Designing a minibinder for a Comamonadaceae DUF3297 family protein

Target sequence: MSESNATRPALPDHLSIDPRSPHHVAAVFEHDIGIRFNGKERSDVEEYCVSEGWIKVPAGKTVDRKGRPLLLKLKGQVEAFYR

Starting binder: GESFAEIAIKVLAKAGNAKEFAKELAKAFEKHSPELKELARELKKVSEEKDEENIYLSIIGLLAKEKGDEDFEVEIDPDNARESMEKFLKKLAQ

Predicted starting complex, target first:
């Protein structure tokens, strides 16, 4: 069992849950990741960038023509952390 | 005639909050054409949400889908959501 914070890779500045994204880092998803946006934790974040200050979230239940969630970029303060 | 995006700009200018915007937009679209009646029904449902941010996000998603230009990168500043909505609608009206 190796779940200490000292053994987990650092969370990247820019991260996407989409495996097709160049910002997808599979190793970090072996752990539980939390996102706070403007001080409030959100569970709907599909992509973030801390330095640029944004997250991408689904636009309600709206989907694109391929049936994938339509994503919106919300600008604000982003904090990513391991639980 | 007038596009749905141009209608939305006019409705936004008179709406006092996101809930009112969704309600009035639904009314305007329902009266505008038969093709917009389903969109109007979805907007009425959206107007019943309690979180103002969720209302704006849902409206933007519905309107982007109606335009058929879902490749928009839509930037929203939650502290300036009305201004973000106006910028989005102006882009749709192009």
């Amino acid at each position: 069992m190796s779940e200490s914070n000292a053994t987990r890779p650092a969370l990247p500045d820019h991260l996407s849950i989409d495996p097709r994204s160049p910002h997808h880092v599979a190793a970090v998803f072996e752990h539980d990741i939390g996102i706070r946006f403007n001080g409030k934790e959100r569970s709907d974040v599909e992509e973030y960038c801390v330095s640029e200050g944004w997250i991408k979230v689904p636009a309600g239940k709206t989907v694109d023509r391929k049936g994938r969630p339509l994503l919106l970029k919300l600008k604000g303060q982003v904090e990513a952390f391991y639980r | 005639g007038e596009s749905f995006a141009e209608i939305a700009i006019k409705v936004l200018a008179k709406a006092g909050n996101a809930k009112e915007f969704a309600k009035e937009l639904a009314k305007a679209f329902e009266k505008h054409s038969p093709e917009l009646k389903e969109l109007a029904r979805e907007l009425k449902k959206v107007s019943e949400e309690k979180d103002e941010e969720n209302i704006y996000l849902s409206i933007i998603g519905l309107l982007a889908k109606e335009k058929g230009d879902e490749d928009f990168e839509v930037e929203i500043d939650p502290d300036n959501a009305r201004e973000s909505m106006e910028k989005f609608l102006k882009k749709l009206a192009q």

The target site combines strand residues, including hydrophobic Phe37, Val57, Leu72 and Leu74 and charged Lys73 and Lys75, with loops carrying Arg42, Ala59, Gly60, Thr62, Val63 and Leu70. The starting binder lays its fourth helix against target Leu72 and pairs a strand with the target's backbone at Lys73 and Lys75. Every structure and binding outcome here is computed, not measured. Substitutions are always in the binder.

1. What comes of changing lysine 31 to glycine, leucine 57 to phenylalanine and isoleucine 76 to valine? Predicted affinity increases, and this candidate becomes the running best. On the fourth helix, Leu57 rests only on target Leu72, whereas the larger phenylalanine also reaches target Val57 and Leu74, plausibly covering more hydrophobic surface. Binder Val76 keeps the contacts with target Lys73 and Leu74 but loses the backbone hydrogen bond to Lys75. Position 31 makes no lasting contact, and no substitution can take sole credit here.

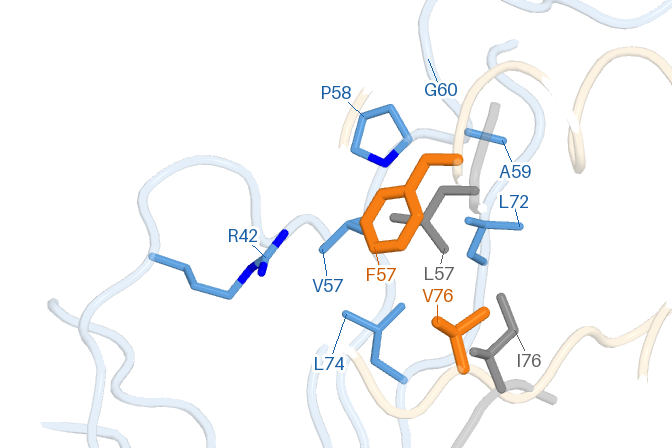
Leucine 57 to phenylalanine and isoleucine 76 to valine, with old side chains gray, new ones orange, and target residues including Val57, Leu72 and Leu74 blue. These views use one predicted model apiece and draw its polar contacts as dashes; the text goes by what most predictions agree on, which may be fewer bonds.

2. How do lysine 65 to tyrosine, glutamate 70 to phenylalanine and valine 76 to leucine fare? Predicted binding is much weaker, so the running best stands. Beforehand, binder Lys65 lies against target Thr62 and hydrogen-bonds to the Val63 backbone, Glu70 grazes target Arg65, and Val76 pairs with the target strand. The candidate has no reliable placement, leaving the cause unclear.

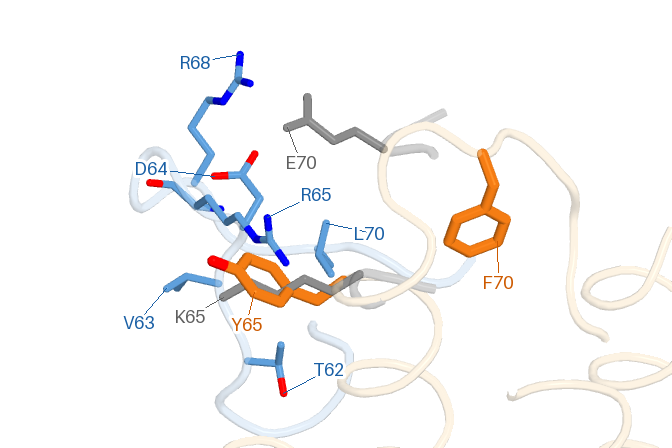
Lysine 65 to tyrosine and glutamate 70 to phenylalanine, near target Thr62, Val63, Arg65 and Leu70.

3. What about phenylalanine 57 to tyrosine with glutamate 70 to alanine? Computed binding goes down, and both are dropped. The new binding position is too uncertain to give contacts. Tyrosine's hydroxyl may be unwelcome among target Val57, Leu72 and Leu74, though the loss of binder Glu70, which brushes target Arg65, could also matter.

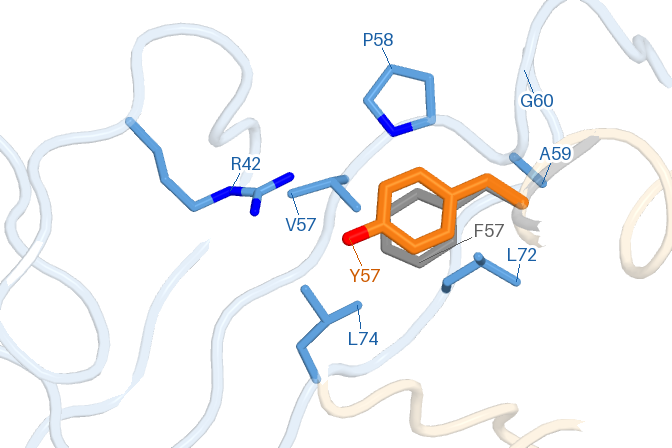
Phenylalanine 57 to tyrosine, laid onto the earlier design's pose, by target Val57, Leu72 and Leu74.

4. What follows from lysine 65 to isoleucine, glutamate 73 to isoleucine and proline 78 to valine? The candidate is predicted to bind more weakly and is set aside. Binder Ile65 sits against target Thr62 and Val63 without lysine's hydrogen bond, and Ile73 cannot keep the salt bridge to target Lys73. Position 78 shifts from target Phe37 to Leu74. The lost polar interactions probably outweigh the new packing, which includes binder Leu62 on target Thr62.

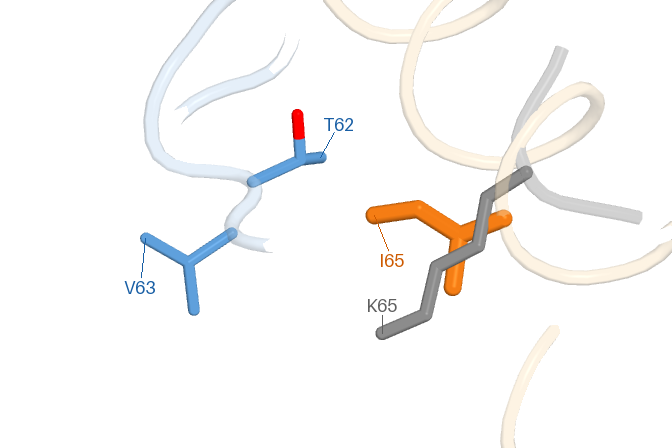
Lysine 65 to isoleucine, beside target Thr62 and Val63.

5. What does serine 58 to leucine do alone? Predicted affinity decreases sharply, and serine stays. This small helix residue only skims target Ala59, Gly60 and Thr62. With leucine, no dependable complex emerges, perhaps because a bulky side chain fits poorly so near the loop.

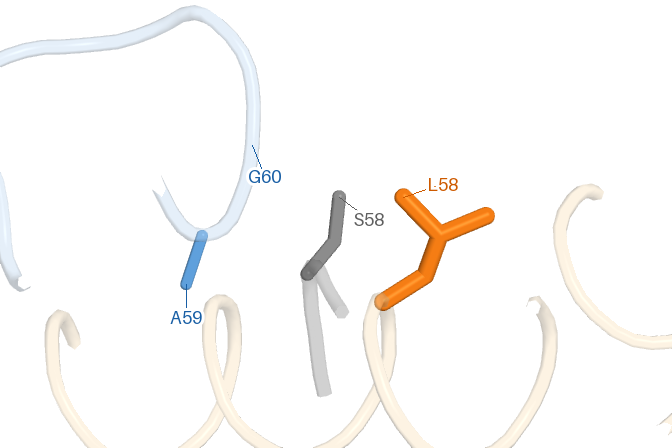
Serine 58 to leucine, next to target Ala59 and Gly60.

6. How does the binder respond to phenylalanine 4 to threonine and aspartate 69 to alanine? Computed binding goes up, making this the running best. Neither position, one in the first helix and one in a loop, holds a contact with the target before or after. Neighbouring binder Glu70 now settles against target Leu70, so the benefit may be indirect.

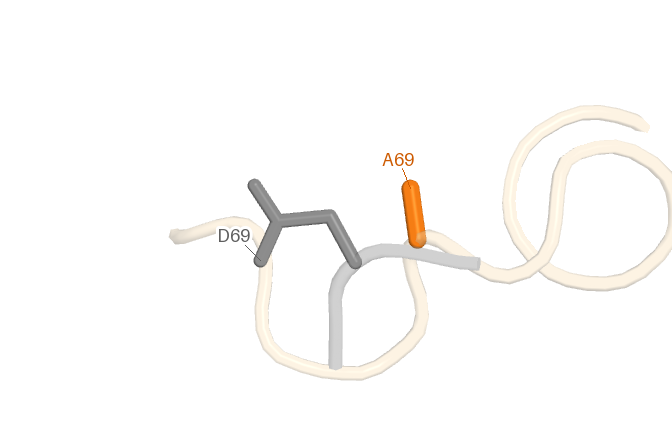
Aspartate 69 to alanine, with no target residue close enough to draw.

7. What happens with phenylalanine 57 to leucine by itself? Predicted binding is far weaker, so phenylalanine remains. The ring packs against target Val57, Leu72 and Leu74, while leucine only brushes Arg42, Val57, Ala59 and Leu72. The binder's strand also loosens: Val76 gains target Leu74 but loses its backbone bond to Lys73, and Val74 and Pro78 leave target Leu72 and Phe37. Leucine seems to fill this hydrophobic patch less well.

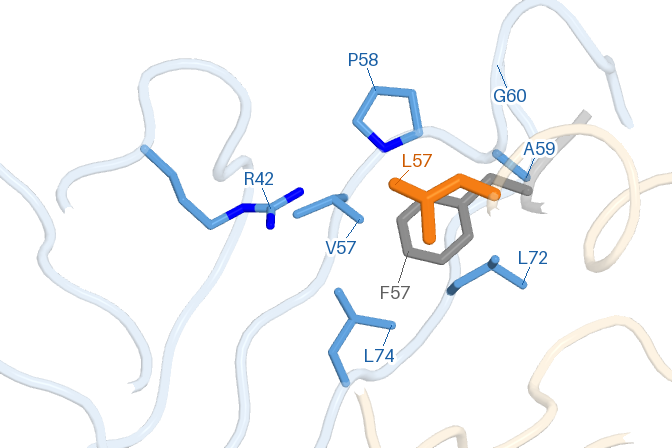
Phenylalanine 57 to leucine, among target Arg42, Val57, Ala59, Leu72 and Leu74.

8. And phenylalanine 57 to leucine with serine 58 to isoleucine and glutamate 75 to glutamine? Computed binding goes down steeply, and none is kept. No trustworthy arrangement is found. The candidate removes the ring, adds bulk near target Gly60 and neutralizes a strand residue lying on target Lys73. Earlier single substitutions make the first two plausible causes.

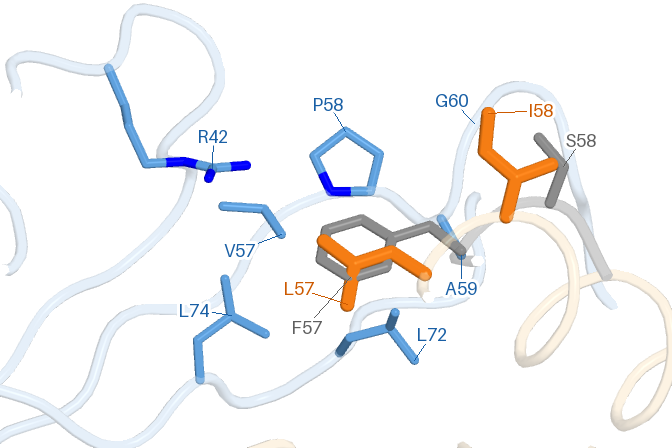
Phenylalanine 57 to leucine and serine 58 to isoleucine, near target Val57, Ala59, Gly60 and Leu72.

9. What is the effect of alanine 64 to leucine? The candidate is predicted to bind more tightly and becomes the running best. From the fourth helix, alanine scarcely reaches target Leu70, but leucine packs against it. The longer hydrophobic side chain likely closes a gap.

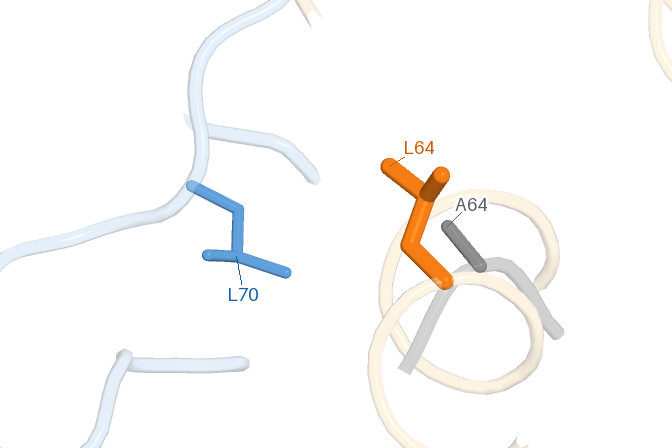
Alanine 64 to leucine, beside target Leu70.

10. Where do glutamate 53 to proline, lysine 65 to arginine and glutamate 75 to methionine lead? Predicted affinity decreases greatly, and the running best is unchanged. Binder positions 53 and 75 lose their salt bridges to target Arg42 and Lys75, and Arg65 keeps target Thr62 but not the bond to Val63. Binder Met75 adds target Trp54 and Val76 gains strand contacts, yet Phe57 and Leu64 lose packing. Proline may also distort the helix, but the causes cannot be separated.

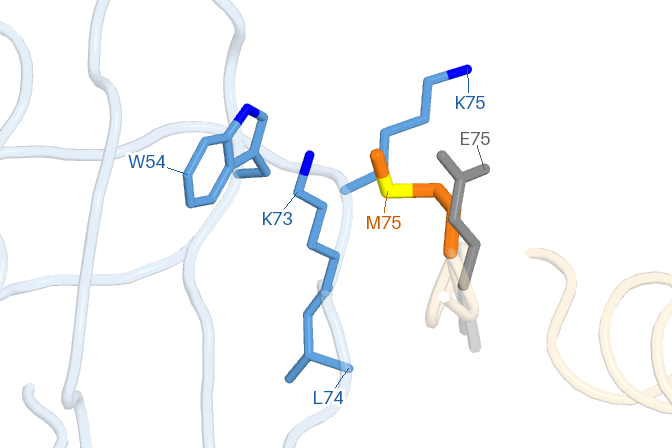
Glutamate 75 to methionine, with target Trp54, Lys73, Leu74 and Lys75.

11. What does glutamate 75 to alanine do on its own? Predicted binding is weaker, so glutamate stays. It lies along target Lys73 and Lys75 and forms a salt bridge with the latter, whereas alanine hardly meets either. Both length and negative charge seem useful here, and a new salt bridge from binder Glu70 to target Arg65 does not compensate.

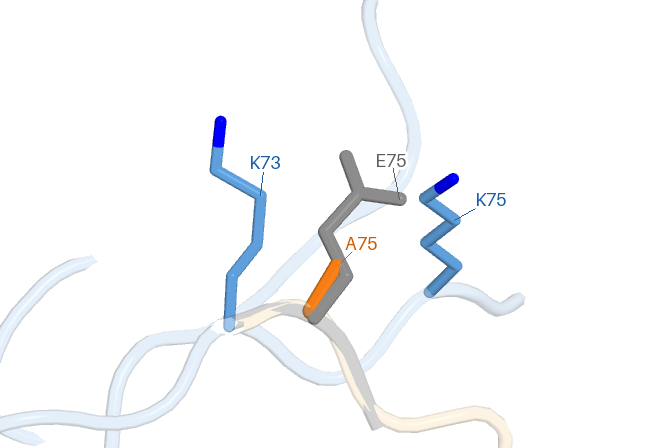
Glutamate 75 to alanine, facing target Lys73 and Lys75.

12. How do serine 58 to tryptophan and lysine 65 to methionine turn out? Computed binding goes down a long way, and both are discarded. Tryptophan presses on target Gly60 and Lys61, which is more contact than serine makes. Methionine leaves target Thr62 and Val63 for Asp64 and Leu70. Crowding at the loop, the missing hydrogen bond, or both may be responsible.

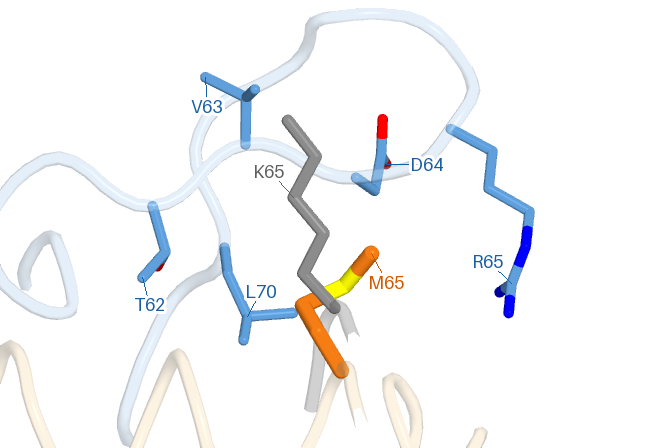
Lysine 65 to methionine, near target Thr62, Val63, Asp64 and Leu70.

13. What results from lysine 45 to arginine, phenylalanine 57 to leucine and lysine 67 to glutamine? The candidate is predicted to bind much more weakly and is not kept. Binder positions 45 and 67 have no stable contact either way. Phe57 by now covers target Val57, Ala59, Leu72 and Leu74, but leucine retains only the two leucines, and binder Leu64 slips off target Leu70. Losing the ring is the likeliest cause.

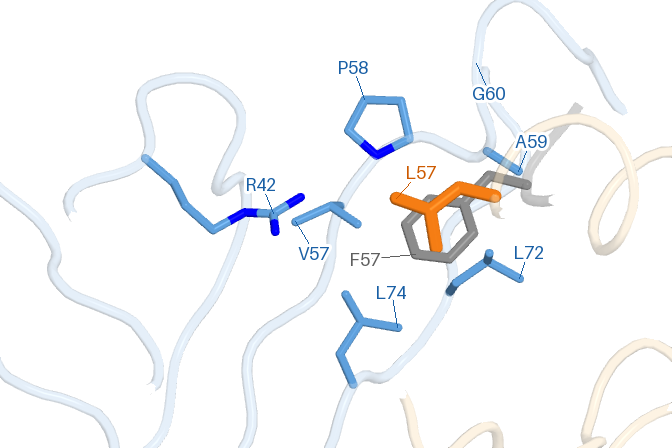
Phenylalanine 57 to leucine, by target Val57, Ala59, Leu72 and Leu74.

14. How does phenylalanine 57 to leucine fare alone, now that binder Leu64 is present? Predicted affinity decreases markedly, and the running best holds. Contacts with target Val57 and Ala59 again vanish. Binder Glu70 gains a salt bridge to target Arg65 and Val76 meets target Leu74, but these apparently cannot replace the ring's reach.

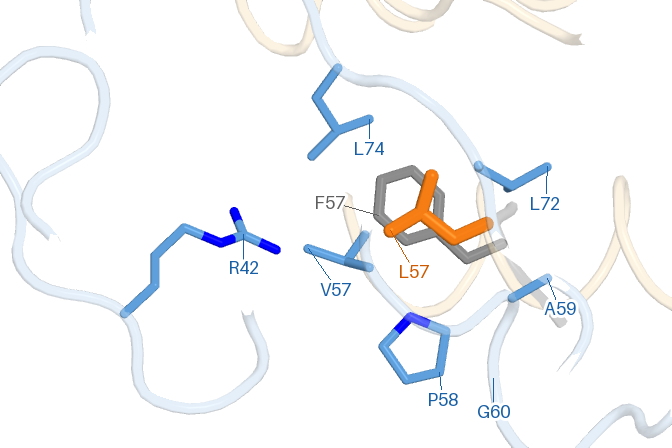
Phenylalanine 57 to leucine, shown with target Val57, Ala59, Leu72 and Leu74.

15. What about phenylalanine 72 to methionine? Predicted binding is stronger, and this becomes the running best. Neither side chain, in the loop before the binder's strand, stays in touch with the target, so the contacts do not explain the gain.

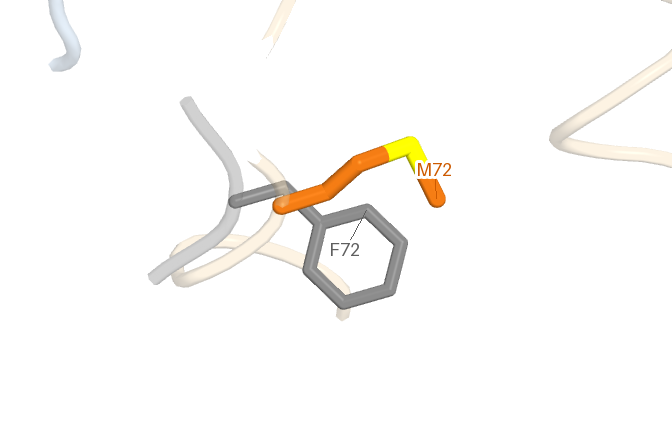
Phenylalanine 72 to methionine, with no target residue within drawing range.

16. What do serine 47 to alanine and isoleucine 59 to threonine bring? Computed binding is about the same, and neither is carried forward. Both helix positions lack steady target contacts before and after. Binder Phe57 loses target Ala59, suggesting that this particular contact matters little.

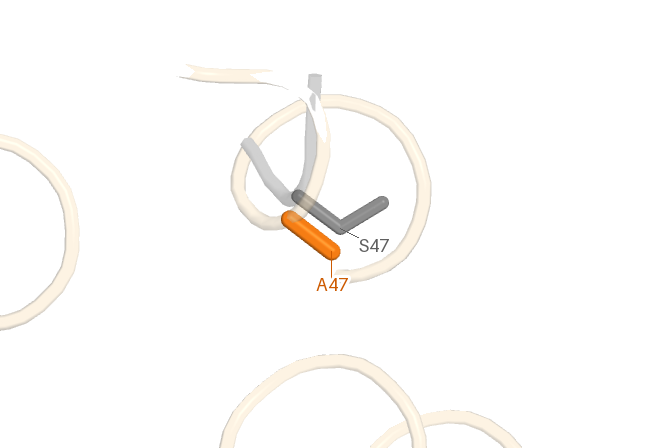
Serine 47 to alanine, with no target residue near enough to show.

17. What comes of glycine 31 to serine with phenylalanine 57 to leucine? Predicted affinity decreases, so the running best stays. Position 31 remains out of contact, while leucine again misses target Val57 and Ala59. Binder Val76 gains a backbone bond to target Lys75 but leaves Leu72, and Glu75 loses its salt bridge. The result fits the other leucine variants, although the drop is smaller.

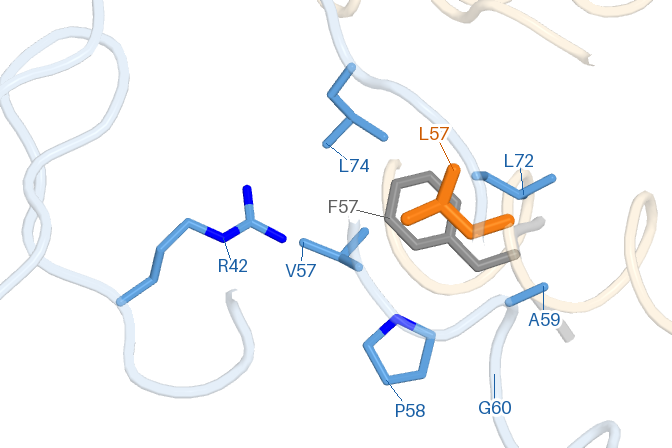
Phenylalanine 57 to leucine, amid target Val57, Ala59, Leu72 and Leu74.

The best design overall is candidate 15, which has a confidently modelled interface and is predicted to bind far more tightly than the start. It carries Thr4, Gly31, Phe57, Leu64, Ala69, Met72 and Val76.

Final binder: GESTAEIAIKVLAKAGNAKEFAKELAKAFEGHSPELKELARELKKVSEEKDEENIYFSIIGLLLKEKGAEDMEVEVDPDNARESMEKFLKKLAQ

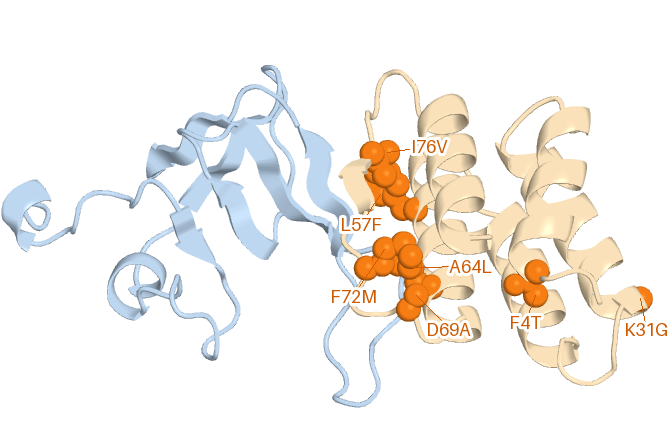
The whole final complex, with the target pale blue, the binder pale orange and side chains that differ from the start as orange spheres.

For this target, the predictions favor a hydrophobic helix face beside a paired strand. Binder position 57 does best with phenylalanine spanning target Val57, Leu72 and Leu74, and position 64 with leucine on target Leu70. Binder Ile60, Val74 and Val76 also cover target Leu72, and both valines bond to the backbone of target Lys73.

Around this core, the predictions favor binder Glu75 facing target Lys75. Binder Glu53 and Glu73, paired with target Arg42 and Lys73, and Lys65, bonded to the backbone of target Val63, also look worth keeping, although none is tested alone. The predictions argue against leucine and possibly tyrosine at binder position 57, bulky side chains in place of Ser58, and trading the polar contacts for extra hydrophobic packing.